Client: The target is a Vta1/callose synthase N-terminal domain-containing protein from Schistosoma, possibly just one domain of it: MNFSNVPKELVNLNVFLRCASDHSATNPIITYYCLLHAFQKGLSVTQKPPHVKAFLTSLMDKLEELKKNNSNCEEIKNETVGIPYVEQYALKLYSAAYQKDMNSDFGPATVKLFLSAATLLDVVSGAEEVGDDVSYLLLIRRHTSSL

The starting design is a 72-residue minibinder: SRKMALIQLAMEILQYLKKYKKMLTEKIENTRKSGNKPSKEDIEILGDLKEDIEYLEVSLPIDEAEERRRMA

A model of the two together, with the target as the first chain:
Amino acid sequence: MNFSNVPKELVNLNVFLRCASDHSATNPIITYYCLLHAFQKGLSVTQKPPHVKAFLTSLMDKLEELKKNNSNCEEIKNETVGIPYVEQYALKLYSAAYQKDMNSDFGPATVKLFLSAATLLDVVSGAEEVGDDVSYLLLIRRHTSSL
Amino acid sequence: SRKMALIQLAMEILQYLKKYKKMLTEKIENTRKSGNKPSKEDIEILGDLKEDIEYLEVSLPIDEAEERRRMA
């Protein structure tokens, strides 16, 4: 999974899109929640010219694809189950990075572990803040055609 | 609270990332001063660190966490 043509208005989402791309082959739960967080942040942009709307629509389509392809995955179906999973995963990454740092392993693997952990902790904290926003997204889908 | 603990941990991790950003910047500078070409991996990771630290600091509710700490 690769994201080209990210609008300049949405470059603050790159950290989440990269984390999603890094996990797209190995962990669809992490991929899903990174993309959901990026989508929710993208929706908060005040001005949405057509290219921004098109990019956000593409994120929504990928989220729908992930839900369809993982219909038996309780973590993706239910945010109450999924967010604790992401949190636990982030803490495992932090623990691994911390151990490598304590052993003076300051290389690329340690950096990526810390970066992924911080990114996912932001995802978890944002999900608690945007619980009503998730409900709002579902409402939009029921009452409107798209962004 | 649990949310506050997670935000505090994210802030701690950001300090580690800033340490690594400084270390990697110096490594690349020293490599170039020695007449050598820095690795593509080091350059890519430094670019990611610069971008991601900036946006994670803006995204995390650091001000809310600081306000709640002062109130507690």

What does the site look like?

Consultant: It is mostly helical. Binder helix 1 lies along target Tyr94, Phe114 and Leu121, while helix 2 crosses target Val111, Leu115 and Val15. Charged target residues, including Arg18, Asp101 and Asp122, border this hydrophobic surface. All structures and binding changes here are computed, not measured.

Client: Binder Tyr20 hydrogen-bonds to target Asp101 and touches Phe106, Thr110, Val111 and Phe114. Is Y20F predicted to be beneficial, detrimental or neutral?

Consultant: Detrimental. The ring keeps most of its neighbors, but the hydrogen bond goes, as does binder Lys19's salt bridge to Asp101. The hydroxyl probably anchors this edge.

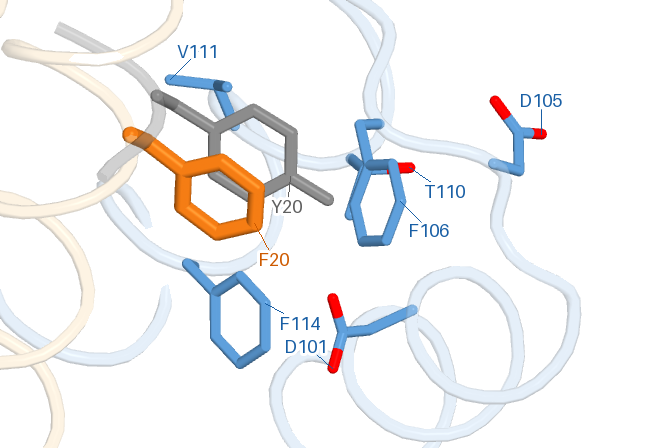
Y20F near target Asp101, Phe106 and Phe114, with the old side chain gray, the new one orange and target residues blue. In every panel, a dashed line is a polar contact in that particular model; the discussion ignores those that don't recur across predictions.

Client: Binder Ala10 touches target Leu121. What change is expected from A10Y?

Consultant: None. Tyrosine meets target Ala118 and Asp122 instead of Leu121, and binder helix 2 loses some contacts, so gains and losses may cancel.

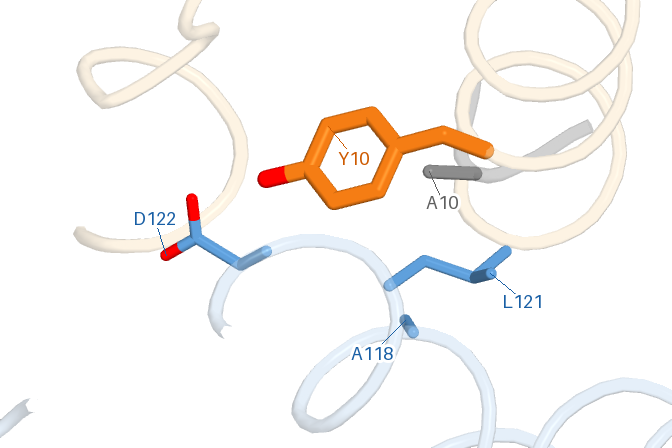
A10Y beside target Ala118, Leu121 and Asp122.

Client: Binder Glu51 hydrogen-bonds to target Asn14 and pairs with Arg18. Is modelled binding tighter, looser or the same with E51P?

Consultant: About the same. Proline makes no lasting target contact and usually strains a helix, so this tolerance is surprising. Perhaps binder Asp48 and Asp52 suffice for Arg18.

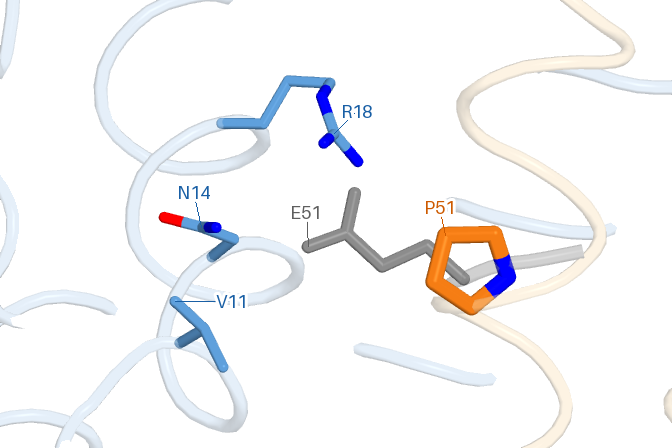
E51P near target Val11, Asn14 and Arg18.

Client: Binder Arg2 forms a salt bridge with target Glu87. Would R2N strengthen the predicted grip?

Consultant: No, it stays roughly where it is. Asparagine only grazes target Glu87 and Glu128, suggesting that this peripheral bridge contributes little.

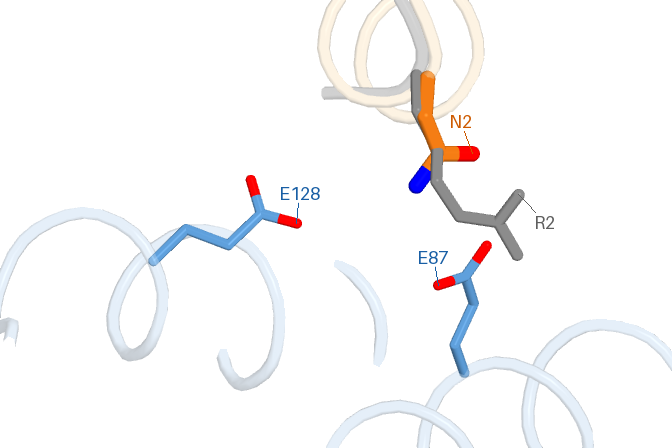
R2N near target Glu87 and Glu128.

Client: Binder Leu49 rests against target Val111. Does L49Q tend to improve or spoil computed binding?

Consultant: It tends to spoil it. Glutamine still reaches Val111, but a polar amide probably suits that hydrophobic spot poorly. Binder helix 1 also rearranges its contacts.

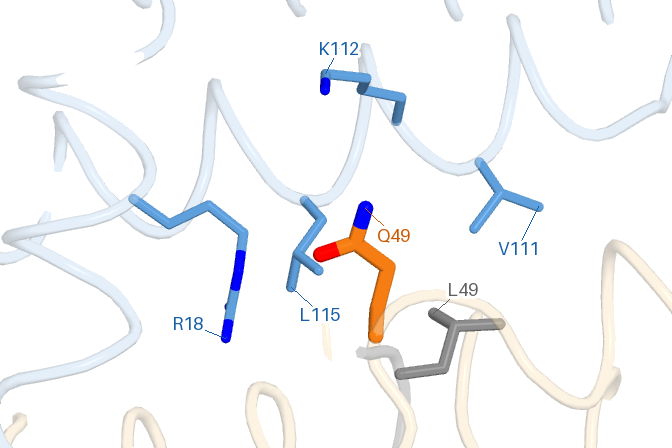
L49Q near target Val111, Lys112 and Leu115.

Client: Binder Lys50 has no persistent target contact. Which predicted label fits K50E?

Consultant: Neutral. Glutamate makes none either, which likely explains why reversing the charge matters so little.

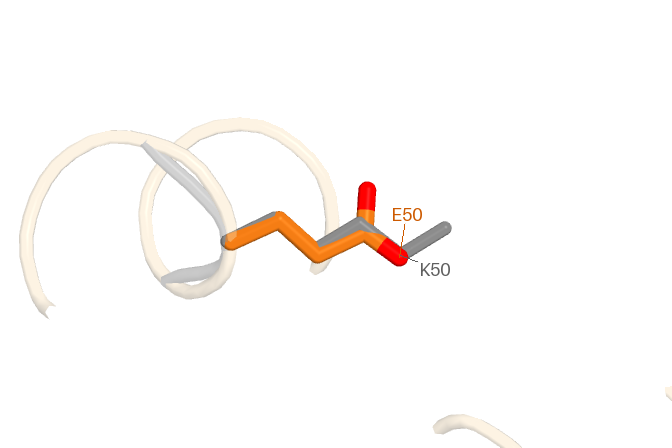
K50E, with no target residue close enough to draw.

Client: Binder Lys3 touches target Ser125 and pairs with Glu129. What is the expected consequence of K3H?

Consultant: Essentially none. Histidine keeps Ser125 and gives up the salt bridge. Water probably weakens such charge pairs near the helix tip.

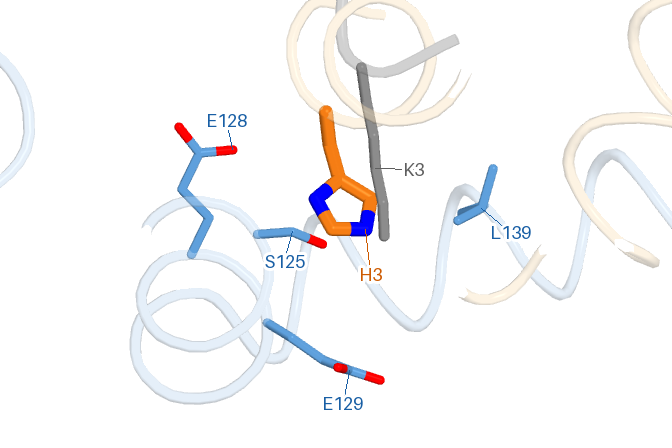
K3H near target Ser125, Glu128 and Glu129.

Client: Binder Leu60 lies against target Asp122, with a backbone hydrogen bond to it. What is the predicted verdict on L60F?

Consultant: Looser. Phenylalanine still touches Asp122, but the hydrogen bond disappears, and binder Leu56 loses target Phe16, Thr119 and Asp122. The ring may prop this end of the helix away.

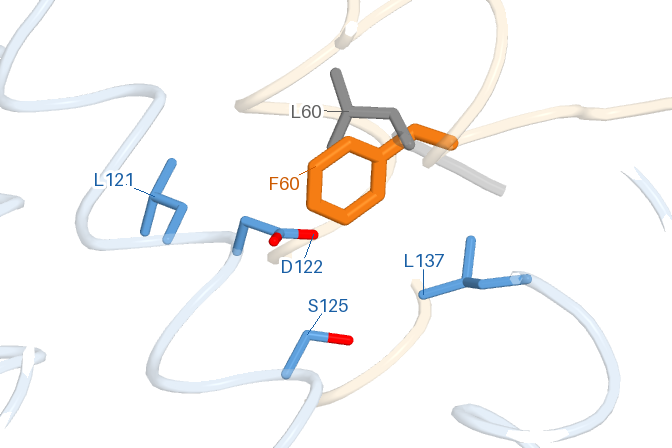
L60F near target Leu121, Asp122 and Ser125.

Client: Binder Leu17 sits against target Phe114 and Leu115. Would L17F strengthen the modelled grip?

Consultant: No, it weakens it greatly. The ring adds target Val111, but the binder shifts, and its Leu6, Ala10 and Ile13 lose contacts. There seems to be too little room for an aromatic ring.

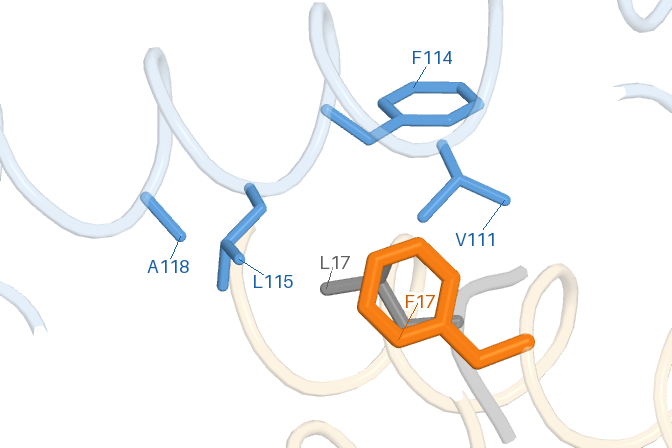
L17F near target Val111, Phe114 and Leu115.

Client: Binder Ile13 nestles among target Tyr94, Phe114, Ala117 and Ala118. Is I13Y expected to improve or spoil binding?

Consultant: It seems to do neither. However, the binder adopts a different pose, with tyrosine against target Val111, Phe114, Leu115 and Leu138. That is no evidence that the original pocket accepts tyrosine.

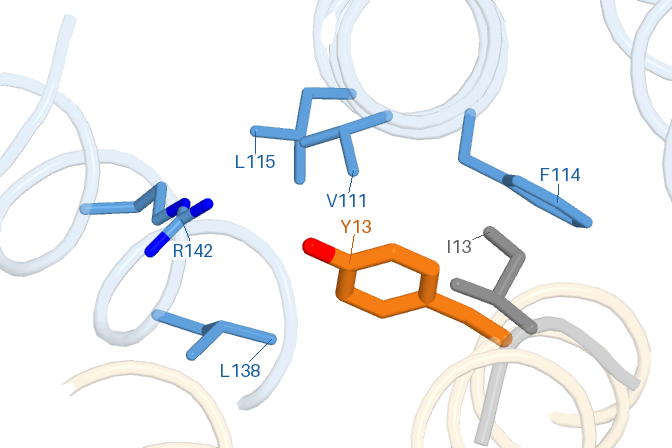
I13Y near target Val111, Phe114, Leu115 and Leu138, with the old binder laid onto the new pose.

Client: Back at binder Leu17, against target Phe114 and Leu115, how would you label the prediction for L17Y?

Consultant: Strongly detrimental. Tyrosine touches only target Val111, the pose shifts, and the same helix 1 contacts vanish as with phenylalanine. Bulk is the likely shared cause.

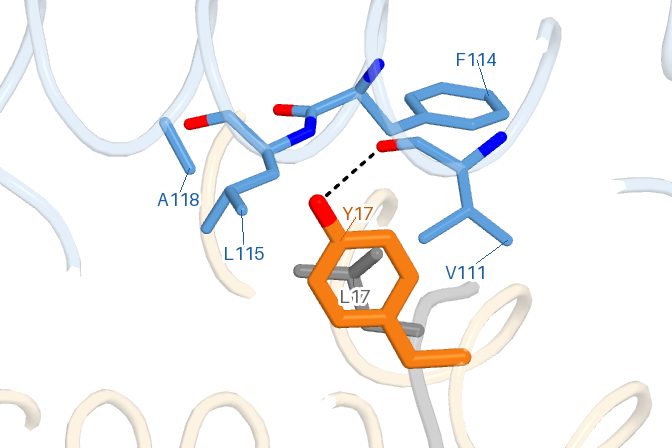
L17Y near target Val111, Phe114 and Leu115.

Client: Binder Asp52 touches target Val15 and Leu115 and pairs with Arg18. What change is computed for D52Q?

Consultant: Hardly any. In a shifted pose, glutamine touches target Leu115 and Ala118 and hydrogen-bonds to Thr119 and Asp122, perhaps offsetting the lost salt bridge. No swap has been kept yet.

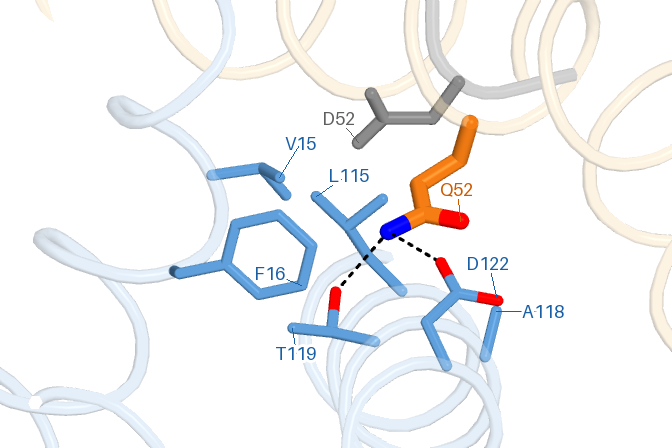
D52Q near target Leu115, Thr119 and Asp122, with the old binder laid onto the new pose.

Client: Binder Ala10, again, touches target Leu121. Is A10M predicted to bind tighter, looser or the same?

Consultant: Tighter, making this variant the best design so far. Methionine keeps Leu121 and adds target Asp122, while binder Asp52 gains a hydrogen bond to target Thr119. A flexible chain plausibly fills the space better than tyrosine's rigid ring.

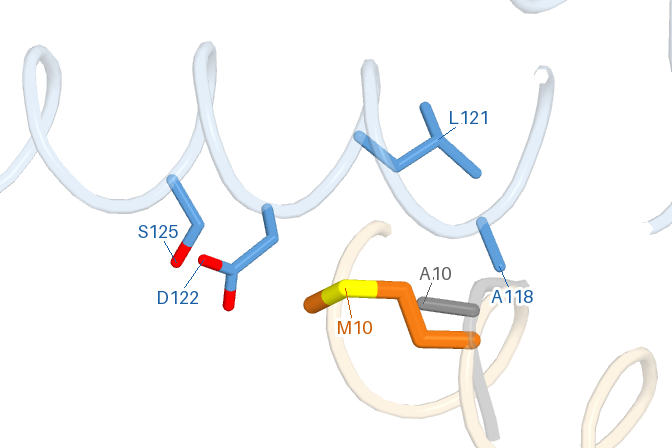
A10M beside target Ala118, Leu121 and Asp122.

Client: With A10M carried forward, binder Asp48 lies against target Arg18 and forms a salt bridge with it. Would D48T strengthen the predicted grip?

Consultant: No, it weakens it. Threonine still touches Arg18 but cannot pair with its charge, and binder Asp52 loses its bond to target Thr119. This acid appears more important than binder Glu51.

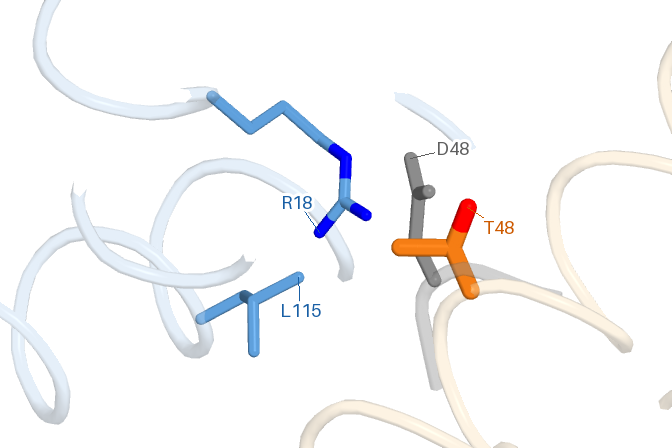
D48T near target Arg18 and Leu115.

Client: Binder Leu49 still rests on target Val111. Does L49F improve or spoil modelled binding?

Consultant: It spoils it badly. Phenylalanine keeps Val111, but binder Ile45 loses that contact and binder Glu41 loses target Pro108. Taken with the glutamine variant, this suggests that size matters as well as hydrophobicity.

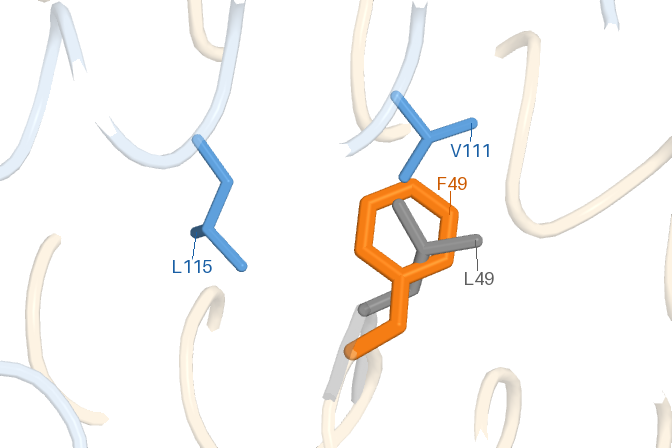
L49F near target Val111 and Leu115.

Client: Binder Ile45 touches target Pro108, Val111 and Lys112. Is I45L expected to be beneficial, detrimental or neutral?

Consultant: Beneficial, so it joins A10M in the best design so far. Leucine has the same partners, and binder Asp63 comes near the like-charged target Asp122, so contacts don't explain the gain. Leucine's shape or stronger helix preference may help.

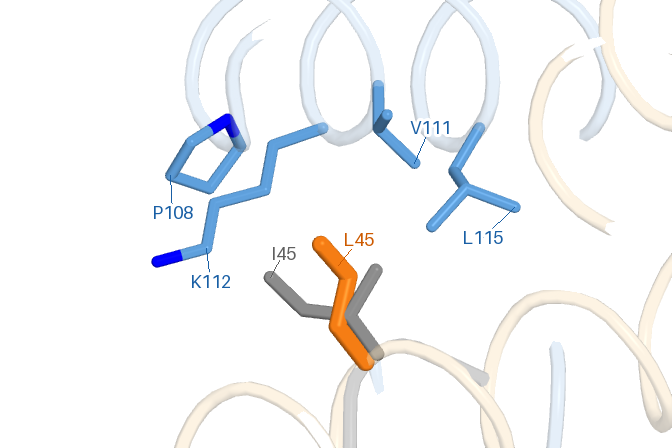
I45L near target Pro108, Val111 and Lys112.

Client: In that design, binder Tyr16 touches target Asp101 and Phe114. What change is predicted for Y16I?

Consultant: None. Isoleucine keeps Phe114 but loses Asp101, and binder Ile13 loses target Ala117. Hydrophobic contact with Phe114 may be enough here. The swap is not kept.

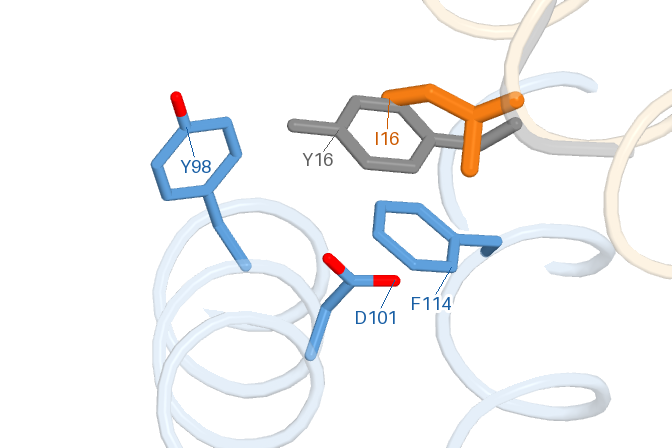
Y16I near target Tyr98, Asp101 and Phe114.

Client: Which design is best overall?

Consultant: A10M/I45L, which has a confidently modelled interface and is predicted to bind far better than the start: SRKMALIQLMMEILQYLKKYKKMLTEKIENTRKSGNKPSKEDIELLGDLKEDIEYLEVSLPIDEAEERRRMA

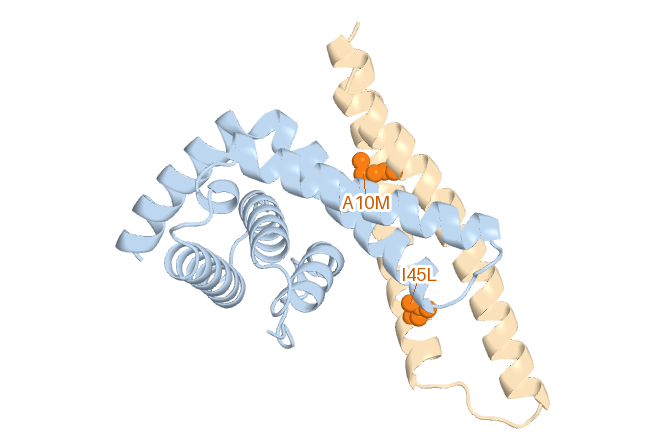
The final complex, with the target pale blue, the binder pale orange and the side chains that differ from the start as orange spheres.

Client: So what does this target want from a binder?

Consultant: The predictions favor aliphatic side chains over its hydrophobic surface: binder Met10 at target Leu121, Leu17 at Phe114 and Leu115, and Leu45 and Leu49 around Val111. At the borders, they favor binder Tyr20's hydroxyl for target Asp101 and binder Asp48's charge for target Arg18.

Binder positions 2, 3, 16, 50 and 51 tolerate the swaps tried, while those at 13 and 52 hold level with an altered pose. The predictions argue against aromatic rings at binder positions 17, 49 and 60, a polar side chain at 49, and removing the hydroxyl at 20 or the acid at 48.